Biochemist: How does a small helical protein grip a site of strands and loops, where acidic side chains and backbone groups sit among greasy ones? The target is bacterial 6-carboxy-5,6,7,8-tetrahydropterin synthase: MILRKEYWFEAAHFIYNHPGKCRNLHGHSYKLFVLLEGQVNAETGMIIDFDDLSKVVVEKVISKLDHRFLNDLIPLSTAENISVWIWEQLKPELPALCQIEVYETTDNCVIYRGA

Our first template, the design to beat, is a 91-residue minibinder: GELERLLRMARRRPRPVPTARVIRRELRRVGSPEEQLAIMEAFLEQVQEDGEAGIYTEREHVLLILASIRARRRVRQAIERERRRRGGHHR

The two are predicted to dock like this:
Amino acid sequence: MILRKEYWFEAAHFIYNHPGKCRNLHGHSYKLFVLLEGQVNAETGMIIDFDDLSKVVVEKVISKLDHRFLNDLIPLSTAENISVWIWEQLKPELPALCQIEVYETTDNCVIYRGA
Amino acid sequence: GELERLLRMARRRPRPVPTARVIRRELRRVGSPEEQLAIMEAFLEQVQEDGEAGIYTEREHVLLILASIRARRRVRQAIERERRRRGGHHR
Repeated sequence: MILRKEYWFEAAHFIYNHPGKCRNLHGHSYKLFVLLEGQVNAETGMIIDFDDLSKVVVEKVISKLDHRFLNDLIPLSTAENISVWIWEQLKPELPALCQIEVYETTDNCVIYRGA
Repeated sequence: GELERLLRMARRRPRPVPTARVIRRELRRVGSPEEQLAIMEAFLEQVQEDGEAGIYTEREHVLLILASIRARRRVRQAIERERRRRGGHHR
């Protein structure tokens, strides 16, 4: 069984040596989906409490990325590299993490399942 | 109009850069949240062009982009809340 929870953060960045407009400073309202795969615990009826999940995601990811200049933390802050960075923050705290999805726009998404 | 007021505020010296709260306060002088969103989109586009033209320092430009994106999100949230009240969640 898989649960999925939505988060968002807003940040500014530029992409070093990009041939187009992404080389210039700009910002996005990012959407983050966090997916955990596991068994329903018979005592709680849950894979994890959504509030407990959110405490981890907020502490490890949202509090560090929201309202930030991403290049200070992730020098080459492509959606792919942001996704890898987010995975590395979450996976040690959330062993059941199976997938994240990062949207830079409504249409542009990176899906990462770890390596 | 309100776009010109926001741009004048963003370009003003001596700074500070307007915060999201200040931008939202100015936007509330405009009628509907949909009109506010249109102004925010035009403002953010002009802020990006102004930054490319060297009007802001790098720090000013970063702070202004972040403040503008936050203000825009708050307007989008207001539109979403209004839609939920009028039409319910499952339209």

Structural biologist: It has to match both shape and polarity. All structures and outcomes here are computed, so each verdict rests on prediction rather than assay.

Biochemist: In the first round, where does the binder mutation I69L stand against the template?

Structural biologist: Far ahead in predicted binding, so it becomes the template. On helix 4, leucine keeps isoleucine's contacts with target E10 and G27 and adds H28. Moving the branch outward probably fits these strands better. Binder Q48 also gains a hydrogen bond to the target's L25 backbone, while binder R70 reaches target W8 and hydrogen-bonds to E10 through its own backbone.

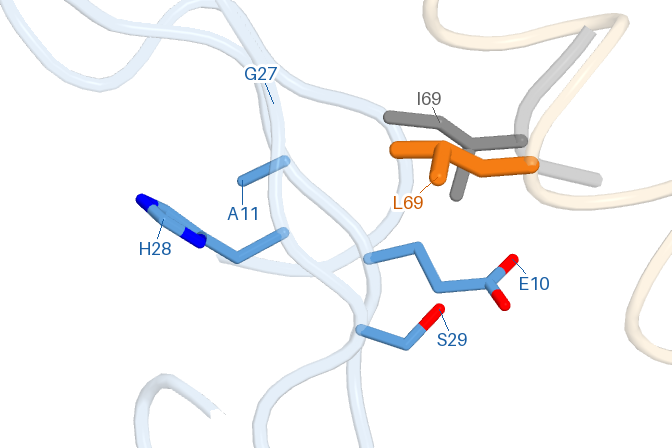
I69L, with the old side chain gray, the new one orange, and target E10, G27 and H28 blue. Only one of the repeated predictions is pictured each time, with dashes for its possible hydrogen bonds; the description keeps to bonds found in a majority of the models.

Biochemist: After L69Y, how well does it bind?

Structural biologist: Much less well, the prediction says. Tyrosine keeps the same neighbours and hydrogen-bonds to the target's G27 backbone, but binder R70 trades target W8 for H67 and loses its bonds to E10. The larger ring may disturb the fit nearby. Leucine stays.

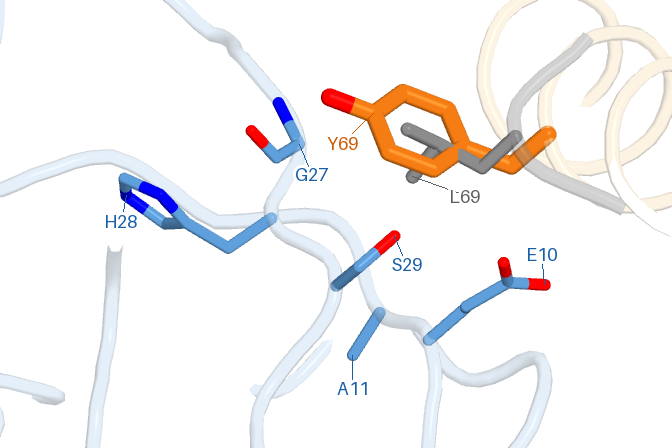
L69Y beside target E10, G27 and H28.

Biochemist: How does E58L+L66A alter the interaction?

Structural biologist: The predicted interaction is greatly enhanced, and both helix 4 mutations join the template. Where glutamate only grazes target L25 and F69, L58 rests against them, plausibly a better match for that greasy patch. A66 gives up target A11, A12 and R68, keeps H67 and adds E10, while binder V62 picks up A12 and R68. Alanine may let the helix settle closer, but neither mutation can be credited alone.

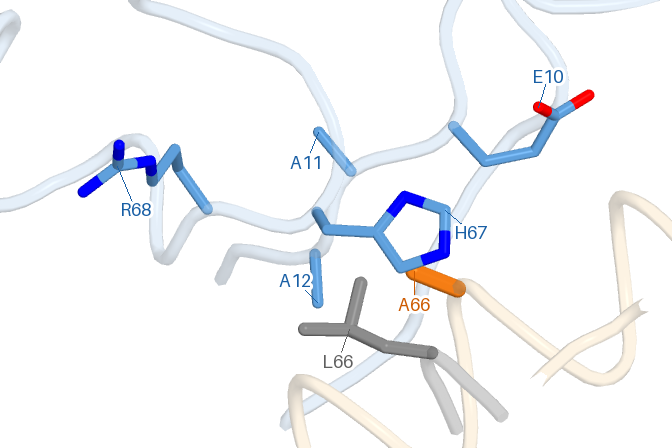
L66A beside target E10, A12, H67 and R68.

Biochemist: What is the binding consequence of V22G?

Structural biologist: Essentially unaltered binding is predicted, so the template stands. This position on helix 2 makes no lasting target contact with either residue.

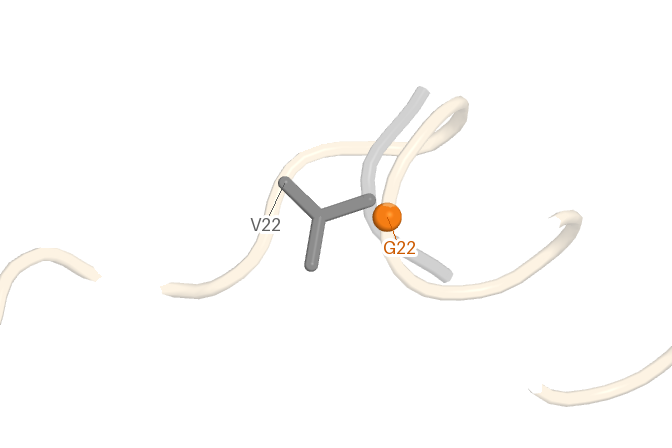
V22G, with no target residue near enough to draw.

Biochemist: Where does L69N+R73L stand?

Structural biologist: Far behind the template in computed binding. N69 loses target G27 and H28, though it gains a backbone hydrogen bond with S29. One helical turn along, L73 still touches target W8 but cannot form arginine's salt bridge to E10. Either loss could matter.

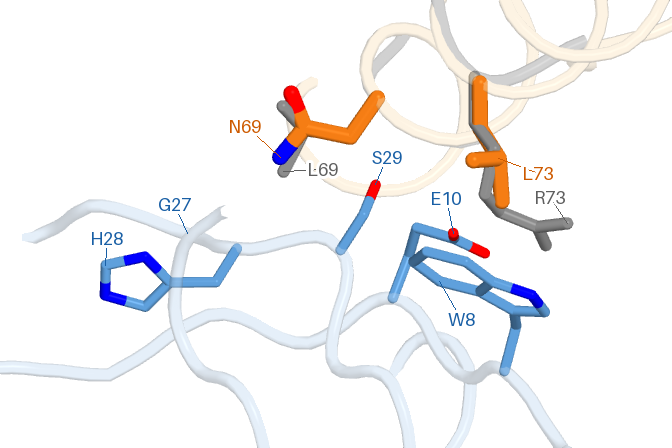
L69N+R73L beside target W8, E10, G27, H28 and S29.

Biochemist: How well does it bind with L69K?

Structural biologist: It is expected to bind far less well. No reliable bound arrangement emerges, so lysine's contacts are unknown. Its charge may be costly where leucine lies against target E10, G27 and H28, even with an acid nearby.

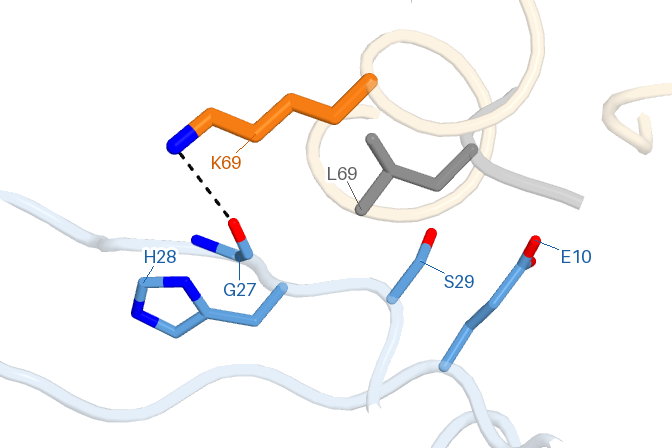
L69K with target E10, G27 and H28.

Biochemist: What does Q48D+A66I do to the interaction?

Structural biologist: The modelled interaction is greatly diminished, and the binder cannot be placed with confidence. On helix 3, the shorter, charged aspartate might forfeit Q48's hydrogen bond to the target's L25 backbone, while isoleucine might crowd target E10 and H67. Both explanations are conjecture.

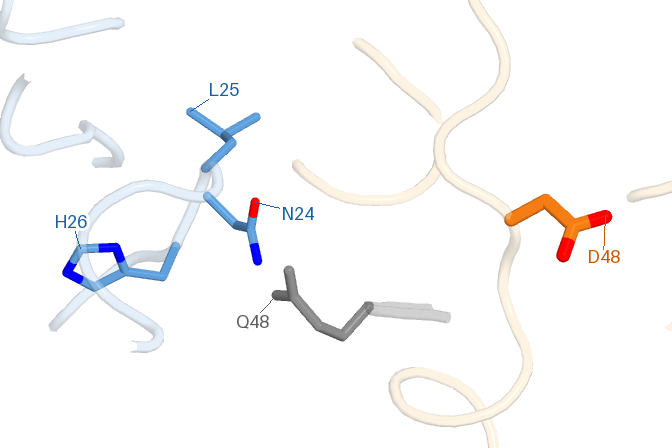
Q48D laid onto the template's pose, beside target N24, L25 and H26.

Biochemist: How would you summarise L58R+A66L?

Structural biologist: Reduced binding is predicted. R58 leaves target L25 and F69 for F14. L66 regains target A11, A12 and R68, while binder V62 loses the latter two. This resembles the arrangement before round three, and again the two effects cannot be separated.

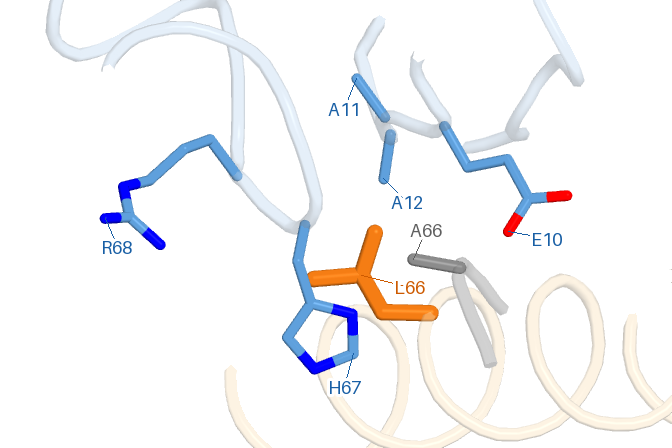
A66L beside target A11, A12, H67 and R68.

Biochemist: Where does E52Q+Q77R place?

Structural biologist: About level with the template in predicted binding, and it is not kept. On helix 3, E52's hydrogen bond to target N24 fades to a glancing touch, and helix 4 position 77 loses its faint contact with target W8. Neither seems important.

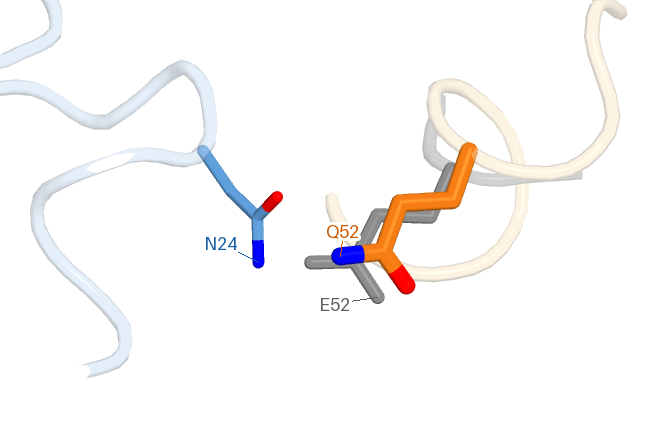
E52Q beside target N24.

Biochemist: After H61Y+A66I, how well does it bind?

Structural biologist: Far less well, by prediction. Y61 touches target L25 as histidine does, and I66 adds target A11 and A12. However, binder L58 loses target L25 and F69, and binder Q48 loses its hydrogen bond. Extra bulk on helix 4 may lever those residues away.

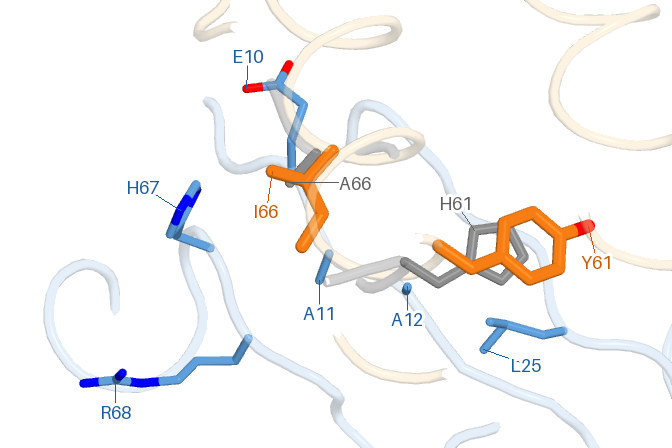
H61Y+A66I beside target A11, A12, L25 and H67.

Biochemist: How does A66N+L69T change the interaction?

Structural biologist: The computed interaction is diminished. N66 hydrogen-bonds to the target backbone at A11, A12, H67 and R68, and T69 exchanges target G27 for S29. Meanwhile binder L58 leaves its greasy patch and V62 loses target A12. Polar groups must shed water to pair up, so the new bonds may not repay the lost packing.

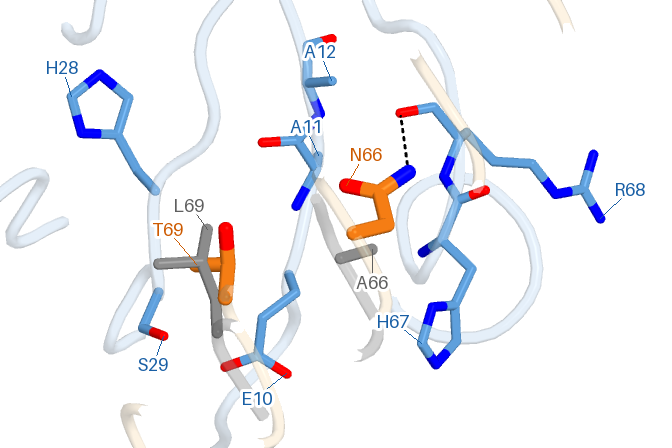
A66N+L69T beside target A11, A12, S29, H67 and R68.

Biochemist: What does R70K mean for binding?

Structural biologist: Roughly unaltered binding is expected. Lysine on helix 4 still touches target E10, but lacks arginine's H67 contact and salt bridges to E10 and D66. The contacts don't explain why that costs so little. The template keeps arginine.

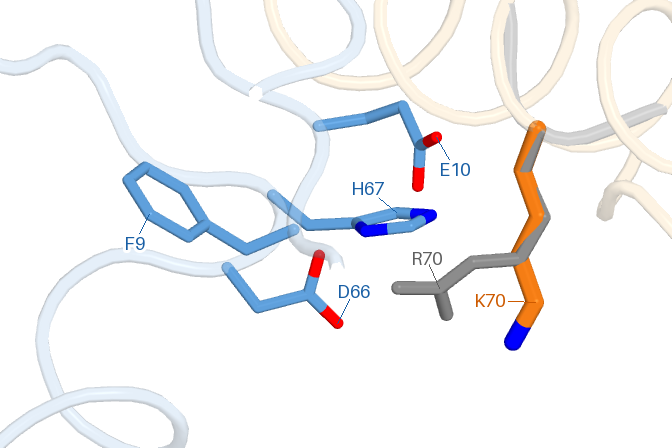
R70K beside target E10, D66 and H67.

Biochemist: Where does V62F stand?

Structural biologist: Far behind in modelled binding. Valine on helix 4 nestles among target A12, L25, R68 and F69, whereas phenylalanine keeps only the last two. Binder I65 also loses target A12, and binder L58 picks up target F14. The ring is probably too large for the space.

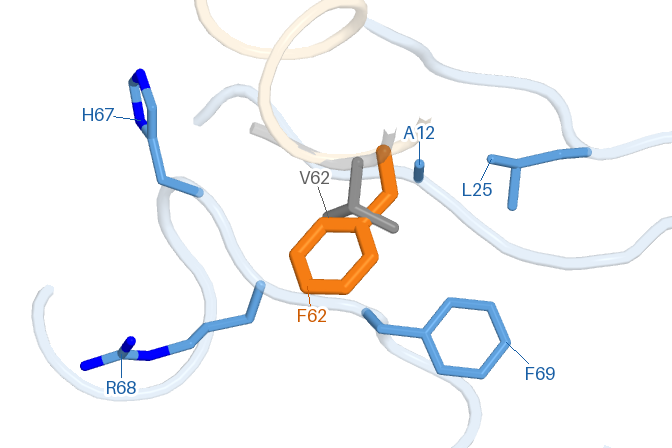
V62F among target A12, L25, R68 and F69.

Biochemist: How well does it bind after L63M?

Structural biologist: About as well as before, by prediction. Methionine turns a marginal helix 4 contact with target H67 into a fuller one, apparently too peripheral to count. It is not carried forward.

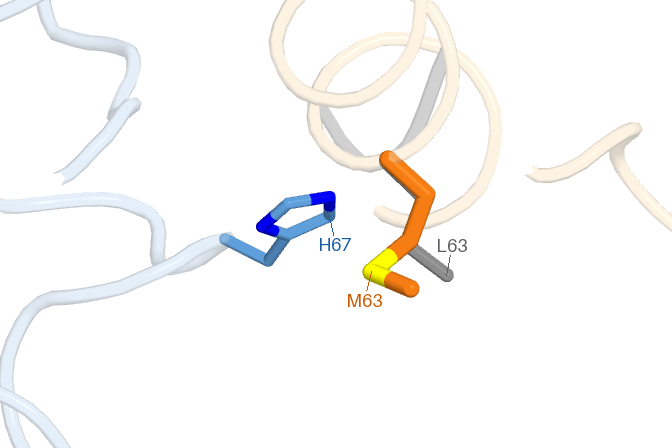
L63M beside target H67.

Biochemist: How does A67E affect the interaction?

Structural biologist: It leaves the predicted interaction about the same, so alanine stays. Alanine on helix 4 only brushes target H67, while glutamate leans on it and forms a hydrogen bond, and binder L63 now meets it too. Competition from water may cancel the gain.

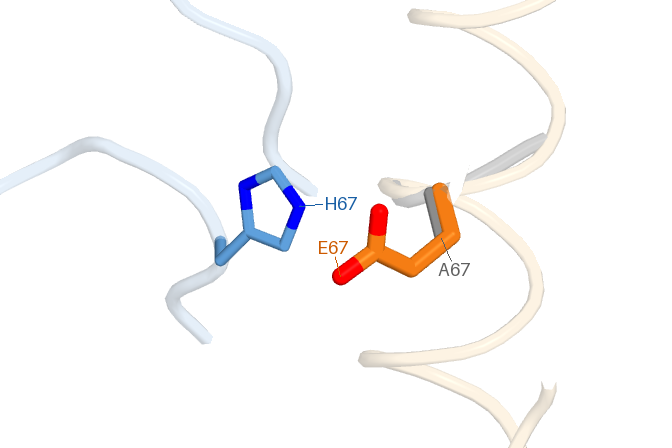
A67E beside target H67.

Biochemist: What is the consequence of E52D?

Structural biologist: Computed binding is essentially unaltered, and the template stands. The shorter acid loses the hydrogen bond to target N24. As with glutamine here, that bond appears dispensable.

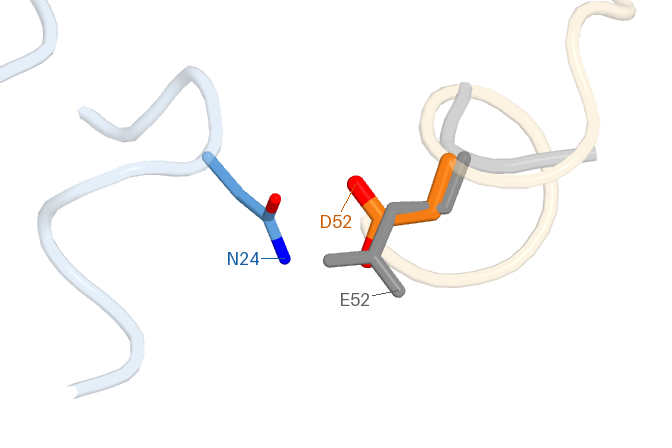
E52D beside target N24.

Biochemist: Where does A66H+R73N stand?

Structural biologist: Far behind in predicted binding, with no trustworthy placement on the target. Histidine may not fit alanine's space by target E10 and H67, and asparagine cannot replace binder R73's salt bridge to E10. Either could be responsible.

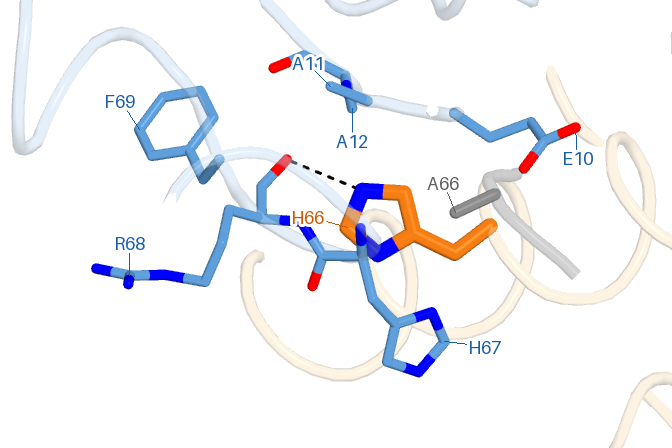
A66H with target E10, A12 and H67.

Biochemist: Which design is best overall?

Structural biologist: The template from round three, E58L+L66A+I69L. Its interface is confidently modelled, and it is predicted to bind far better than the start: GELERLLRMARRRPRPVPTARVIRRELRRVGSPEEQLAIMEAFLEQVQEDGEAGIYTLREHVLLIAASLRARRRVRQAIERERRRRGGHHR

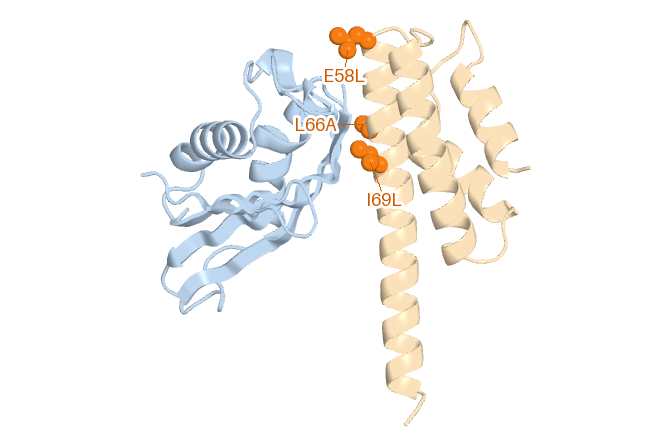
The final complex, with the target pale blue, the binder pale orange and the side chains of E58L+L66A+I69L as orange spheres.

Biochemist: So what does this target want from a binder?

Structural biologist: The predictions favor a closely fitted, largely nonpolar face on helix 4. That means leucine at 69 against target E10, G27 and H28, and compact valine at 62 among target A12, L25, R68 and F69. They also favor, as a pair, leucine at 58 over target L25 and F69 and alanine at 66. Binder H61, I65 and Q48 complete the contacts around target L25.

Binder R70 and R73 meet target E10 with positive charge. Lysine serves about as well at 70, while R73's own worth is uncertain because it never changes alone. Binder positions 52, 63 and 67 tolerate the mutations tried.

The predictions argue against an aromatic ring at 62 or 69 and against lysine at 69. Less certainly, since these come in pairs, they disfavor small polar residues at 69, charge at 58 and residues larger than alanine at 66. An added hydrogen bond seems a poor trade if it unsettles the surrounding fit.